The target is a DRBM domain-containing protein from Rhizoctonia solani.

Target sequence, possibly a single domain of the protein: MSRQPDPVMTLNNILQRQGRTNALLWKETSVGPAHDPTWTVTAFIDRVEYGYGTCPRKMDARQEAARKVIFLTWLFRL

Starting nanobody (VHH), numbered sequentially along the chain: EVQLVESGGGLVQAGGSLRLSCVASGIISPADILAWYRQPPGNERDWVATIFHGRTKYADSVKGRFTVSRDNAKNTLYLQMNSLEPEDTATYYCWDENRKIWGQGTLVTVSS

Here is the predicted structure of the unmutated complex.
Amino acid sequence: MSRQPDPVMTLNNILQRQGRTNALLWKETSVGPAHDPTWTVTAFIDRVEYGYGTCPRKMDARQEAARKVIFLTWLFRL
Amino acid sequence: EVQLVESGGGLVQAGGSLRLSCVASGIISPADILAWYRQPPGNERDWVATIFHGRTKYADSVKGRFTVSRDNAKNTLYLQMNSLEPEDTATYYCWDENRKIWGQGTLVTVSS
């Protein structure tokens, strides 16, 4: 892992530099039994779905979603 | 298991057009990051185009000649290729960035 902060922090920093910190929203859903859930965390920018992650742990799913949003900001210069 | 299947490849003369299709066995949505890549004979796989919602991005070598689009009702990704050149000869693959899966590829041969 590089010396970068976690992906969620990196995404927040990107949006802060753009003056868009209020644009980011998260949606969290889970399926399966409470002792063995599967979490899906979805990131929205200005109400548009940008990425999601699916993991047994909610924070890991959020980090996966954040990585995909970062990739899109880089690819499309958003 | 979601699978991607490309079709529409073939032999075409330089200056011609061809439309590739990539059918997904599962439901795709506008939030899926879908792309086309190509692998020229004896070379590495090169990025061609990406689509995300209504946004598209193209490699410089294909801008203005190729158009990526999708039909979400048919779970299908398209690549319209116009003004084809011999340098476009390659196996074309579709890619789903969210699921990290490749299609099997479809061969496009552009003759001079």

Nothing was tested in the laboratory, so all structures and effects on binding are a model's predictions.

The first trial made the substitution T56M in the binder's CDR2, and predicted binding was essentially unchanged. The starting design could not be placed reliably on the target, so Thr56 had no contacts to compare. Met56 only grazed the target's Phe76. A longer, more hydrophobic side chain helps mainly when it finds a surface to lie against, and this one apparently found too little. The starting design remained the current lead.

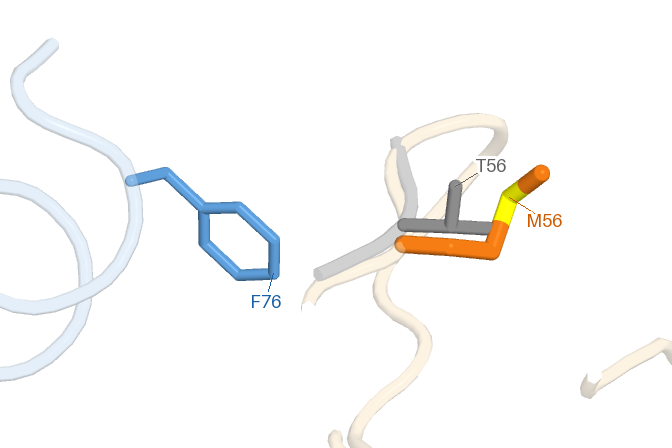
T56M is shown near the target's Phe76, with the old side chain in gray, the new one in orange and target residues in blue. Here and below, any dashes link polar atoms that lie close in one sampled model; some don't hold up in repeat predictions, and the text doesn't count them.

The second trial, F52W in CDR2, scored far above the starting design. Where Phe52 had no dependable placement, Trp52 lay against the target's Tyr50, Leu72, Phe76 and Leu78. These residues come from a strand, a helix and the loop beyond it, and together they form a largely hydrophobic patch. The broad indole ring probably spanned that patch better than a phenyl ring could, giving the nanobody an anchor. F52W was carried forward in the current lead.

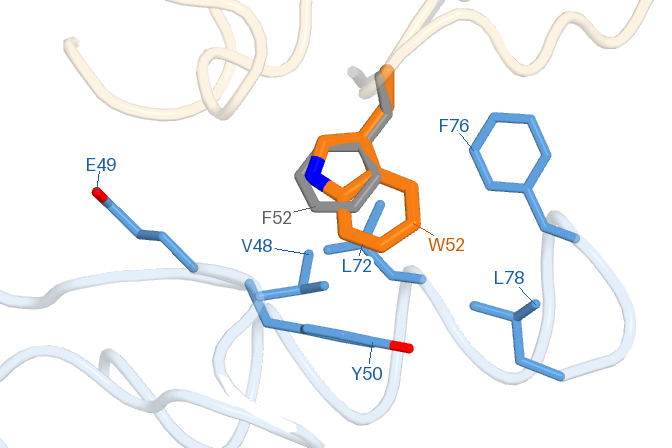
F52W is shown with the target's Val48, Glu49, Tyr50, Leu72, Phe76 and Leu78.

In the third trial, I33L in CDR1, predicted binding was reduced. Both isoleucine and leucine rested on the target's Leu72, but in the variant the binder's Trp47 and Thr50 lost their packing against the target's Leu75. The two isomers differ only in where the side chain branches. That difference in shape may have shifted how the binder sat on the helix, a reminder that a conservative substitution can be felt elsewhere. Ile33 stayed.

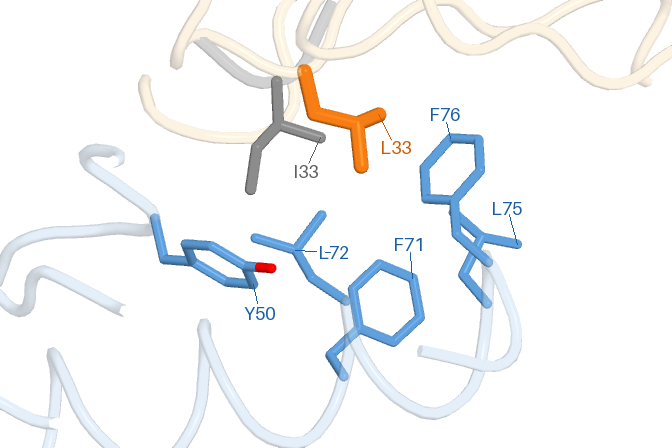
I33L is shown with the target's Tyr50, Phe71, Leu72, Leu75 and Phe76.

The fourth trial introduced R55L in CDR2 and scored about level with the current lead. Arg55 had packed against the target's Phe76, and Leu55 did the same. Arginine can offer its aliphatic stem as a packing surface, so the result suggests that this contact did not need a positive charge. Leucine brought no advantage, and Arg55 was retained.

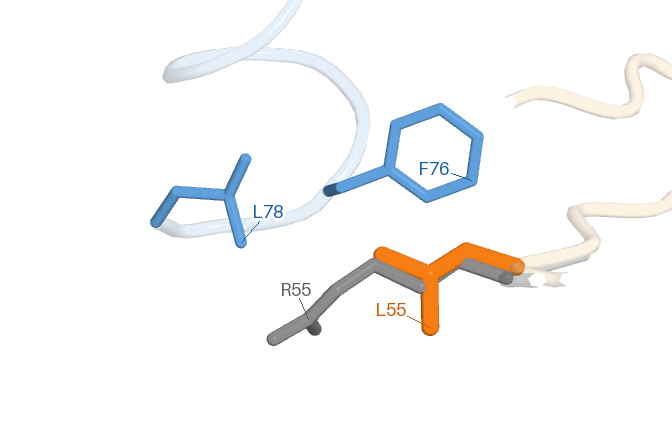
R55L is shown beside the target's Phe76 and Leu78.

The fifth trial, N98I in CDR3, scored below the current lead. Asn98 had lain against the target's Tyr52. Ile98 kept that contact and also reached the target's Lys68, while the binder's Trp47 came away from Leu75 on the target helix. A branched, nonpolar side chain may have fitted this spot less well than the small amide, despite the added contact. The substitution was dropped.

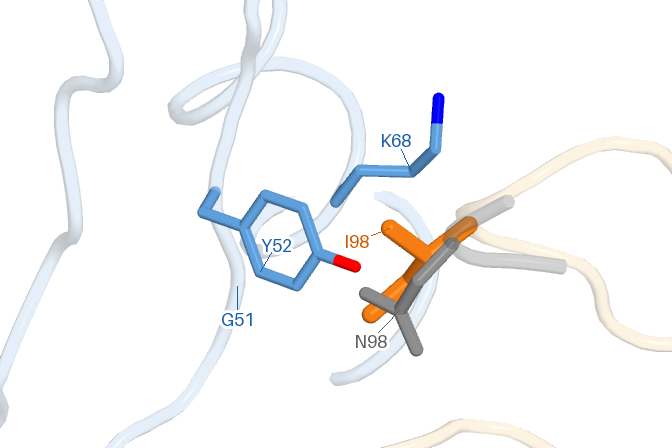
N98I is shown with the target's Gly51, Tyr52 and Lys68.

Predicted binding was reduced in the sixth trial, N98D, at the same CDR3 position. Asp98 formed a salt bridge with the target's Lys68 but gave up the packing on Tyr52, and the binder's Trp47 again lost the target's Leu75. A salt bridge has to repay the cost of stripping water from both charges, and this one apparently did not make up for the lost packing. Asn98 was kept.

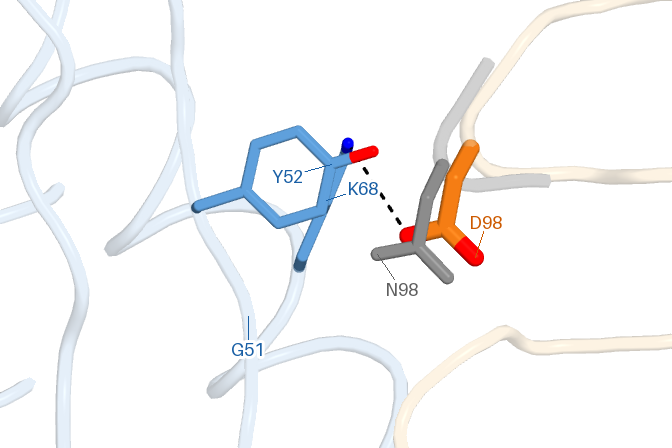
N98D is shown with the target's Gly51, Tyr52 and Lys68.

The seventh trial placed K100L in CDR3, and predicted binding was improved. Neither Lys100 nor Leu100 held a steady contact with the target, but the binder's Asn98 gained a hydrogen bond to the backbone of the target's Tyr52. The effect was therefore probably indirect. Removing the lysine may have let the loop settle differently, or eased repulsion from the target's Arg67 and Lys68. K100L joined F52W in the current lead.

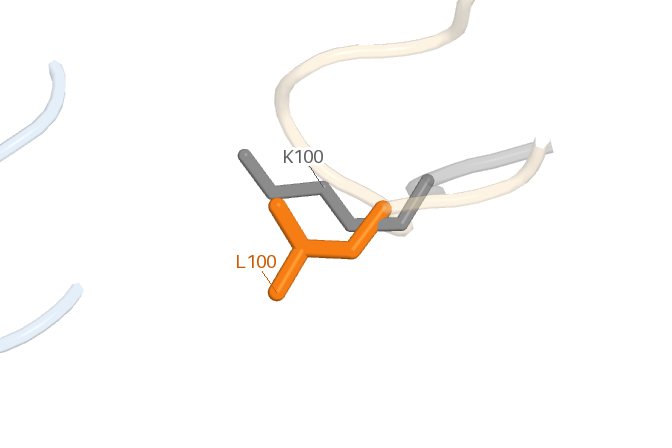
K100L is shown with no target residue close enough to be drawn.

The eighth trial, R55E in CDR2, scored far below the current lead. Glu55 still packed on the target's Phe76, as arginine had. Elsewhere, the binder's Asp32 gained a hydrogen bond to the target's Tyr52, and Asn98 lost its bond to that residue's backbone. Since leucine had been tolerated at position 55, the likely problem was the arrival of a negative charge more than the loss of a positive one. A carboxylate is a poor partner for the electron-rich face of an aromatic ring. Arg55 stayed in place.

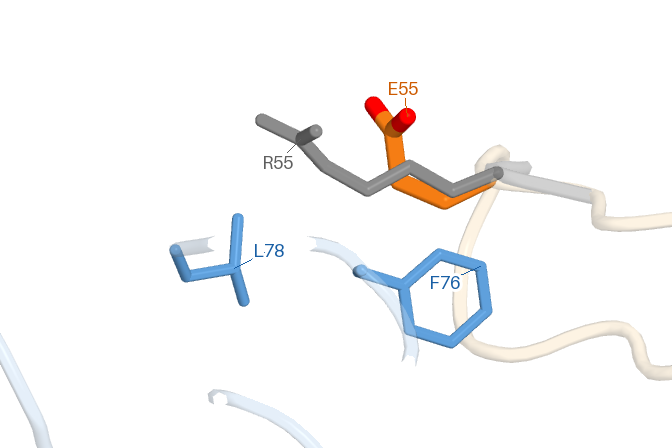
R55E is shown beside the target's Phe76 and Leu78.

With H53R in CDR2, the ninth trial, predicted binding was reduced. Like histidine, Arg53 packed on the target's Val48 and hydrogen-bonded to the backbone of Glu49. The differences lay farther away, where the binder's Ile33 picked up the target's Lys68 and Asn98 lost its hydrogen bond to the Tyr52 backbone. The longer side chain may have nudged the binder along the target's strand, though the local contacts do not explain the result. His53 was retained.

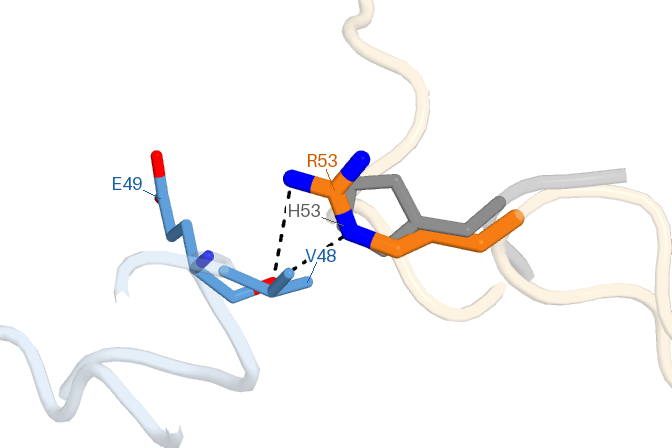
H53R is shown with the target's Val48 and Glu49.

The tenth trial applied N98I to the current lead, which now carried Leu100, and scored far below it. In this background Asn98 packed on the target's Tyr52, hydrogen-bonded to that residue's backbone, and used its own backbone to bond with Lys68. Ile98 packed on both residues but made neither bond. An isoleucine side chain cannot replace an amide as a hydrogen-bonding partner, and the penalty was probably larger than in the fifth trial because the asparagine now had more to lose. Asn98 remained.

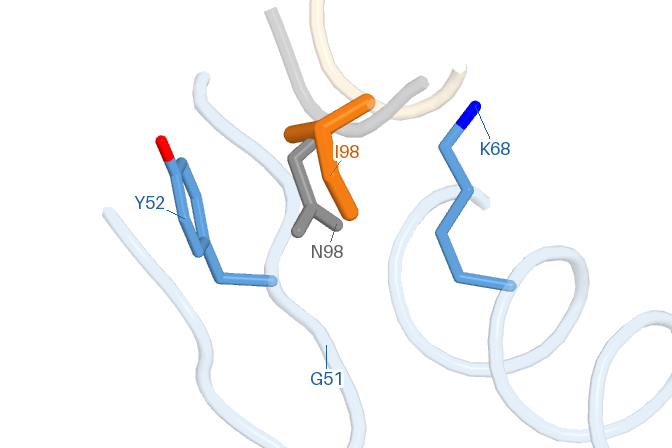
N98I, in the Leu100 background, is shown with the target's Gly51, Tyr52 and Lys68.

The eleventh trial, I28T in CDR1, scored above the current lead. Neither side chain had any lasting contact with the target, although the binder's Asn98 now also packed against the target's Gly51. A smaller, polar residue may have suited the conformation of CDR1 better, but the contacts do not show how that would reach CDR3. I28T was carried forward alongside F52W and K100L.

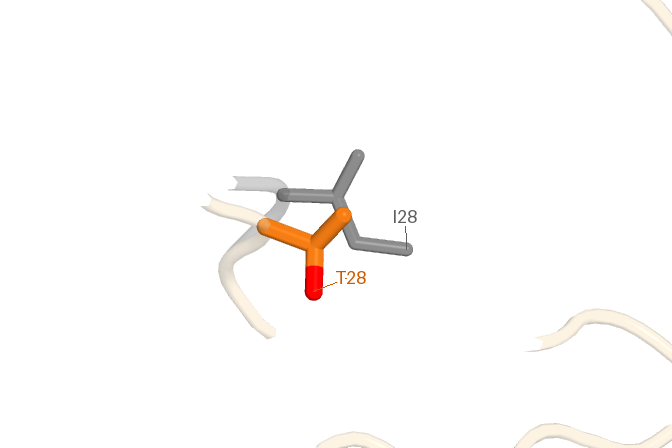
I28T is shown with no target residue near enough to appear.

In the twelfth trial, G54E in CDR2, predicted binding was reduced. Position 54 did not engage the target steadily before or after, yet the binder's Asn98 lost its packing on the target's Gly51. Glycine allows backbone angles that other residues adopt with difficulty, so glutamate may have strained the turn next to the binder's Trp52 and His53. Its negative charge could also have contributed. Gly54 was kept.

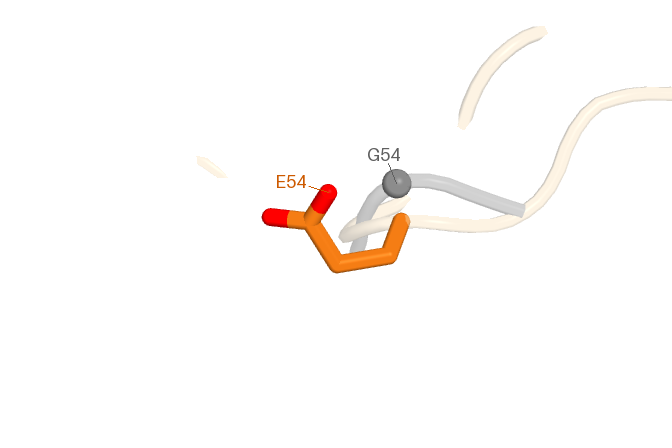
G54E is shown with no target residue within drawing range.

The thirteenth trial, W52F, restored the original CDR2 residue and scored far below the current lead. By this stage Trp52 both covered its hydrophobic patch and hydrogen-bonded to the backbone of the target's Tyr50. Phe52 still touched Tyr50, Leu72 and Phe76, but it missed Leu78 and made no such bond. In CDR3, Glu97 lost its backbone hydrogen bond to the target's Lys68, and Asn98 lost the target's Gly51. Phenylalanine is smaller and lacks the indole NH, so tryptophan's reach and its hydrogen-bond donor probably both mattered. Trp52 stayed.

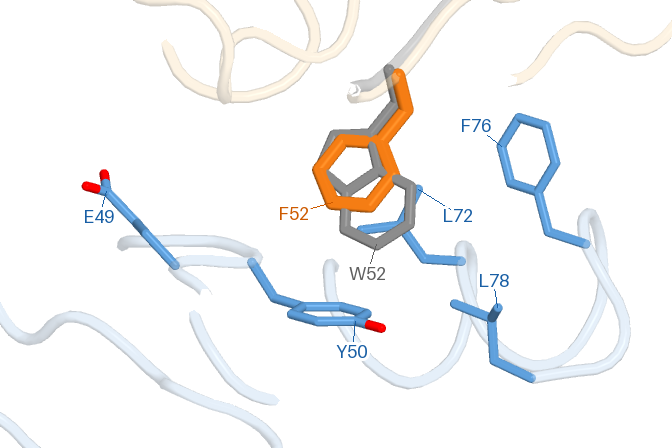
W52F is shown with the target's Glu49, Tyr50, Leu72, Phe76 and Leu78.

The fourteenth trial made R99Q in CDR3, and predicted binding was about the same. Arg99 and Gln99 each only brushed the target's Tyr52. Exchanging a charged side chain for a neutral, polar one seemed to matter little at the rim of the interface, even directly beside the sensitive Asn98. The current lead kept Arg99.

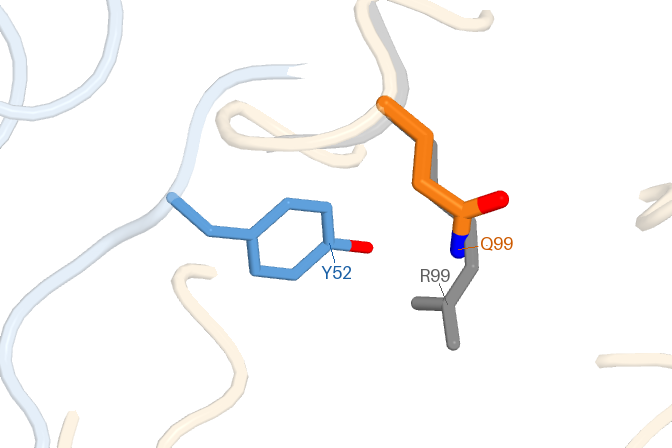
R99Q is shown near the target's Tyr52.

The fifteenth trial, I33E in CDR1, scored far below the current lead. Ile33 had packed on the target's Leu72, whereas the glutamate variant could no longer be positioned on the target with any confidence. Pressing a charge against a hydrophobic surface is costly, which probably accounts for the size of the drop. Together with I33L, this suggested that the position needed both a nonpolar side chain and a particular shape. Ile33 was retained.

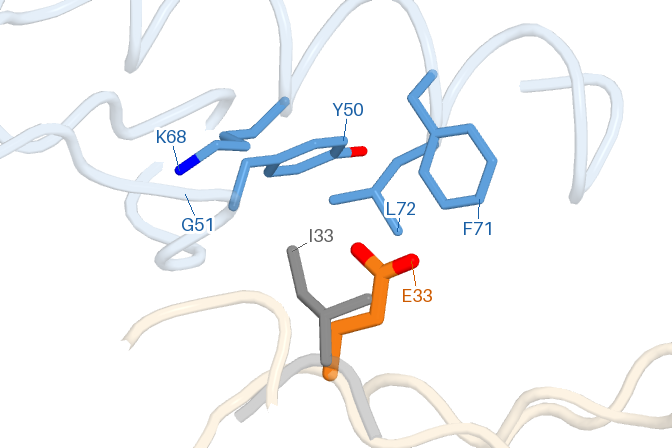
I33E, laid onto the earlier design's pose, is shown with the target's Tyr50, Gly51, Lys68, Phe71 and Leu72.

In the sixteenth trial, L100G in CDR3, predicted binding was largely unchanged. Leu100 had by now made a glancing contact with the target's Arg67, and Gly100 made no steady one. The binder's Glu97 lost its backbone hydrogen bond to the target's Lys68 at no evident cost. Because glycine did about as well as leucine, the earlier gain from K100L probably came more from removing lysine than from adding a hydrophobic group. Leu100 stayed.

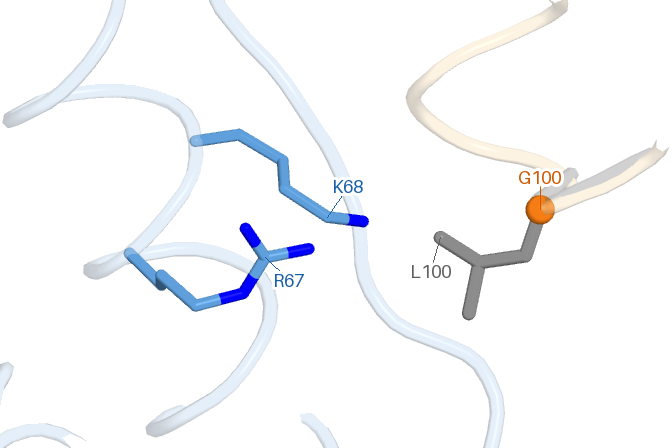
L100G is shown near the target's Arg67 and Lys68.

The best design overall carried I28T/F52W/K100L. It scored far above the starting design, and its interface was predicted with confidence.

Final sequence: EVQLVESGGGLVQAGGSLRLSCVASGITSPADILAWYRQPPGNERDWVATIWHGRTKYADSVKGRFTVSRDNAKNTLYLQMNSLEPEDTATYYCWDENRLIWGQGTLVTVSS

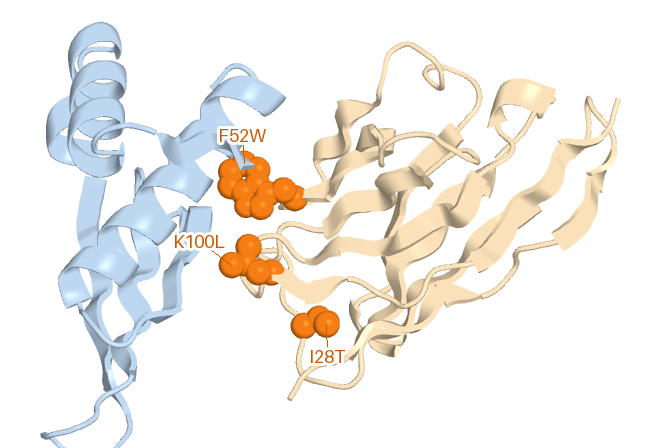
The whole final complex is shown with the target in pale blue, the binder in pale orange and the side chains that differ from the start as orange spheres.

For this target, the predictions favor a binder that covers the hydrophobic surface between helix and strand while hydrogen-bonding to the strand's backbone. The anchor is tryptophan at binder position 52, which spans the target's Tyr50, Leu72, Phe76 and Leu78 and bonds to the Tyr50 backbone. Isoleucine is preferred at position 33, against the target's Leu72. Along the strand, the binder's His53 meets Val48 and Glu49, and a small neutral amide, Asn98, fits against Gly51 and Tyr52. Position 55 accepts arginine or leucine on the target's Phe76.

Other modelled contacts were never tested by substitution. The binder's Trp47, Thr50 and Lys57 pack on the target's Leu75, the latter two also on Phe76, although Lys57 sits near the like charge of the target's Arg77. The binder's Ala31 touches the target's Glu49, and Glu97 packs on the target's Phe71 and forms a salt bridge with Arg67.

Away from direct contact, the predictions favor threonine over isoleucine at binder position 28, glycine over glutamate at 54, and a residue other than lysine, such as leucine or glycine, at 100. They weigh against acidic side chains at 33, 55 and 98, arginine at 53, a smaller ring at 52, and trading the hydrogen bonds of Asn98 for hydrophobic bulk.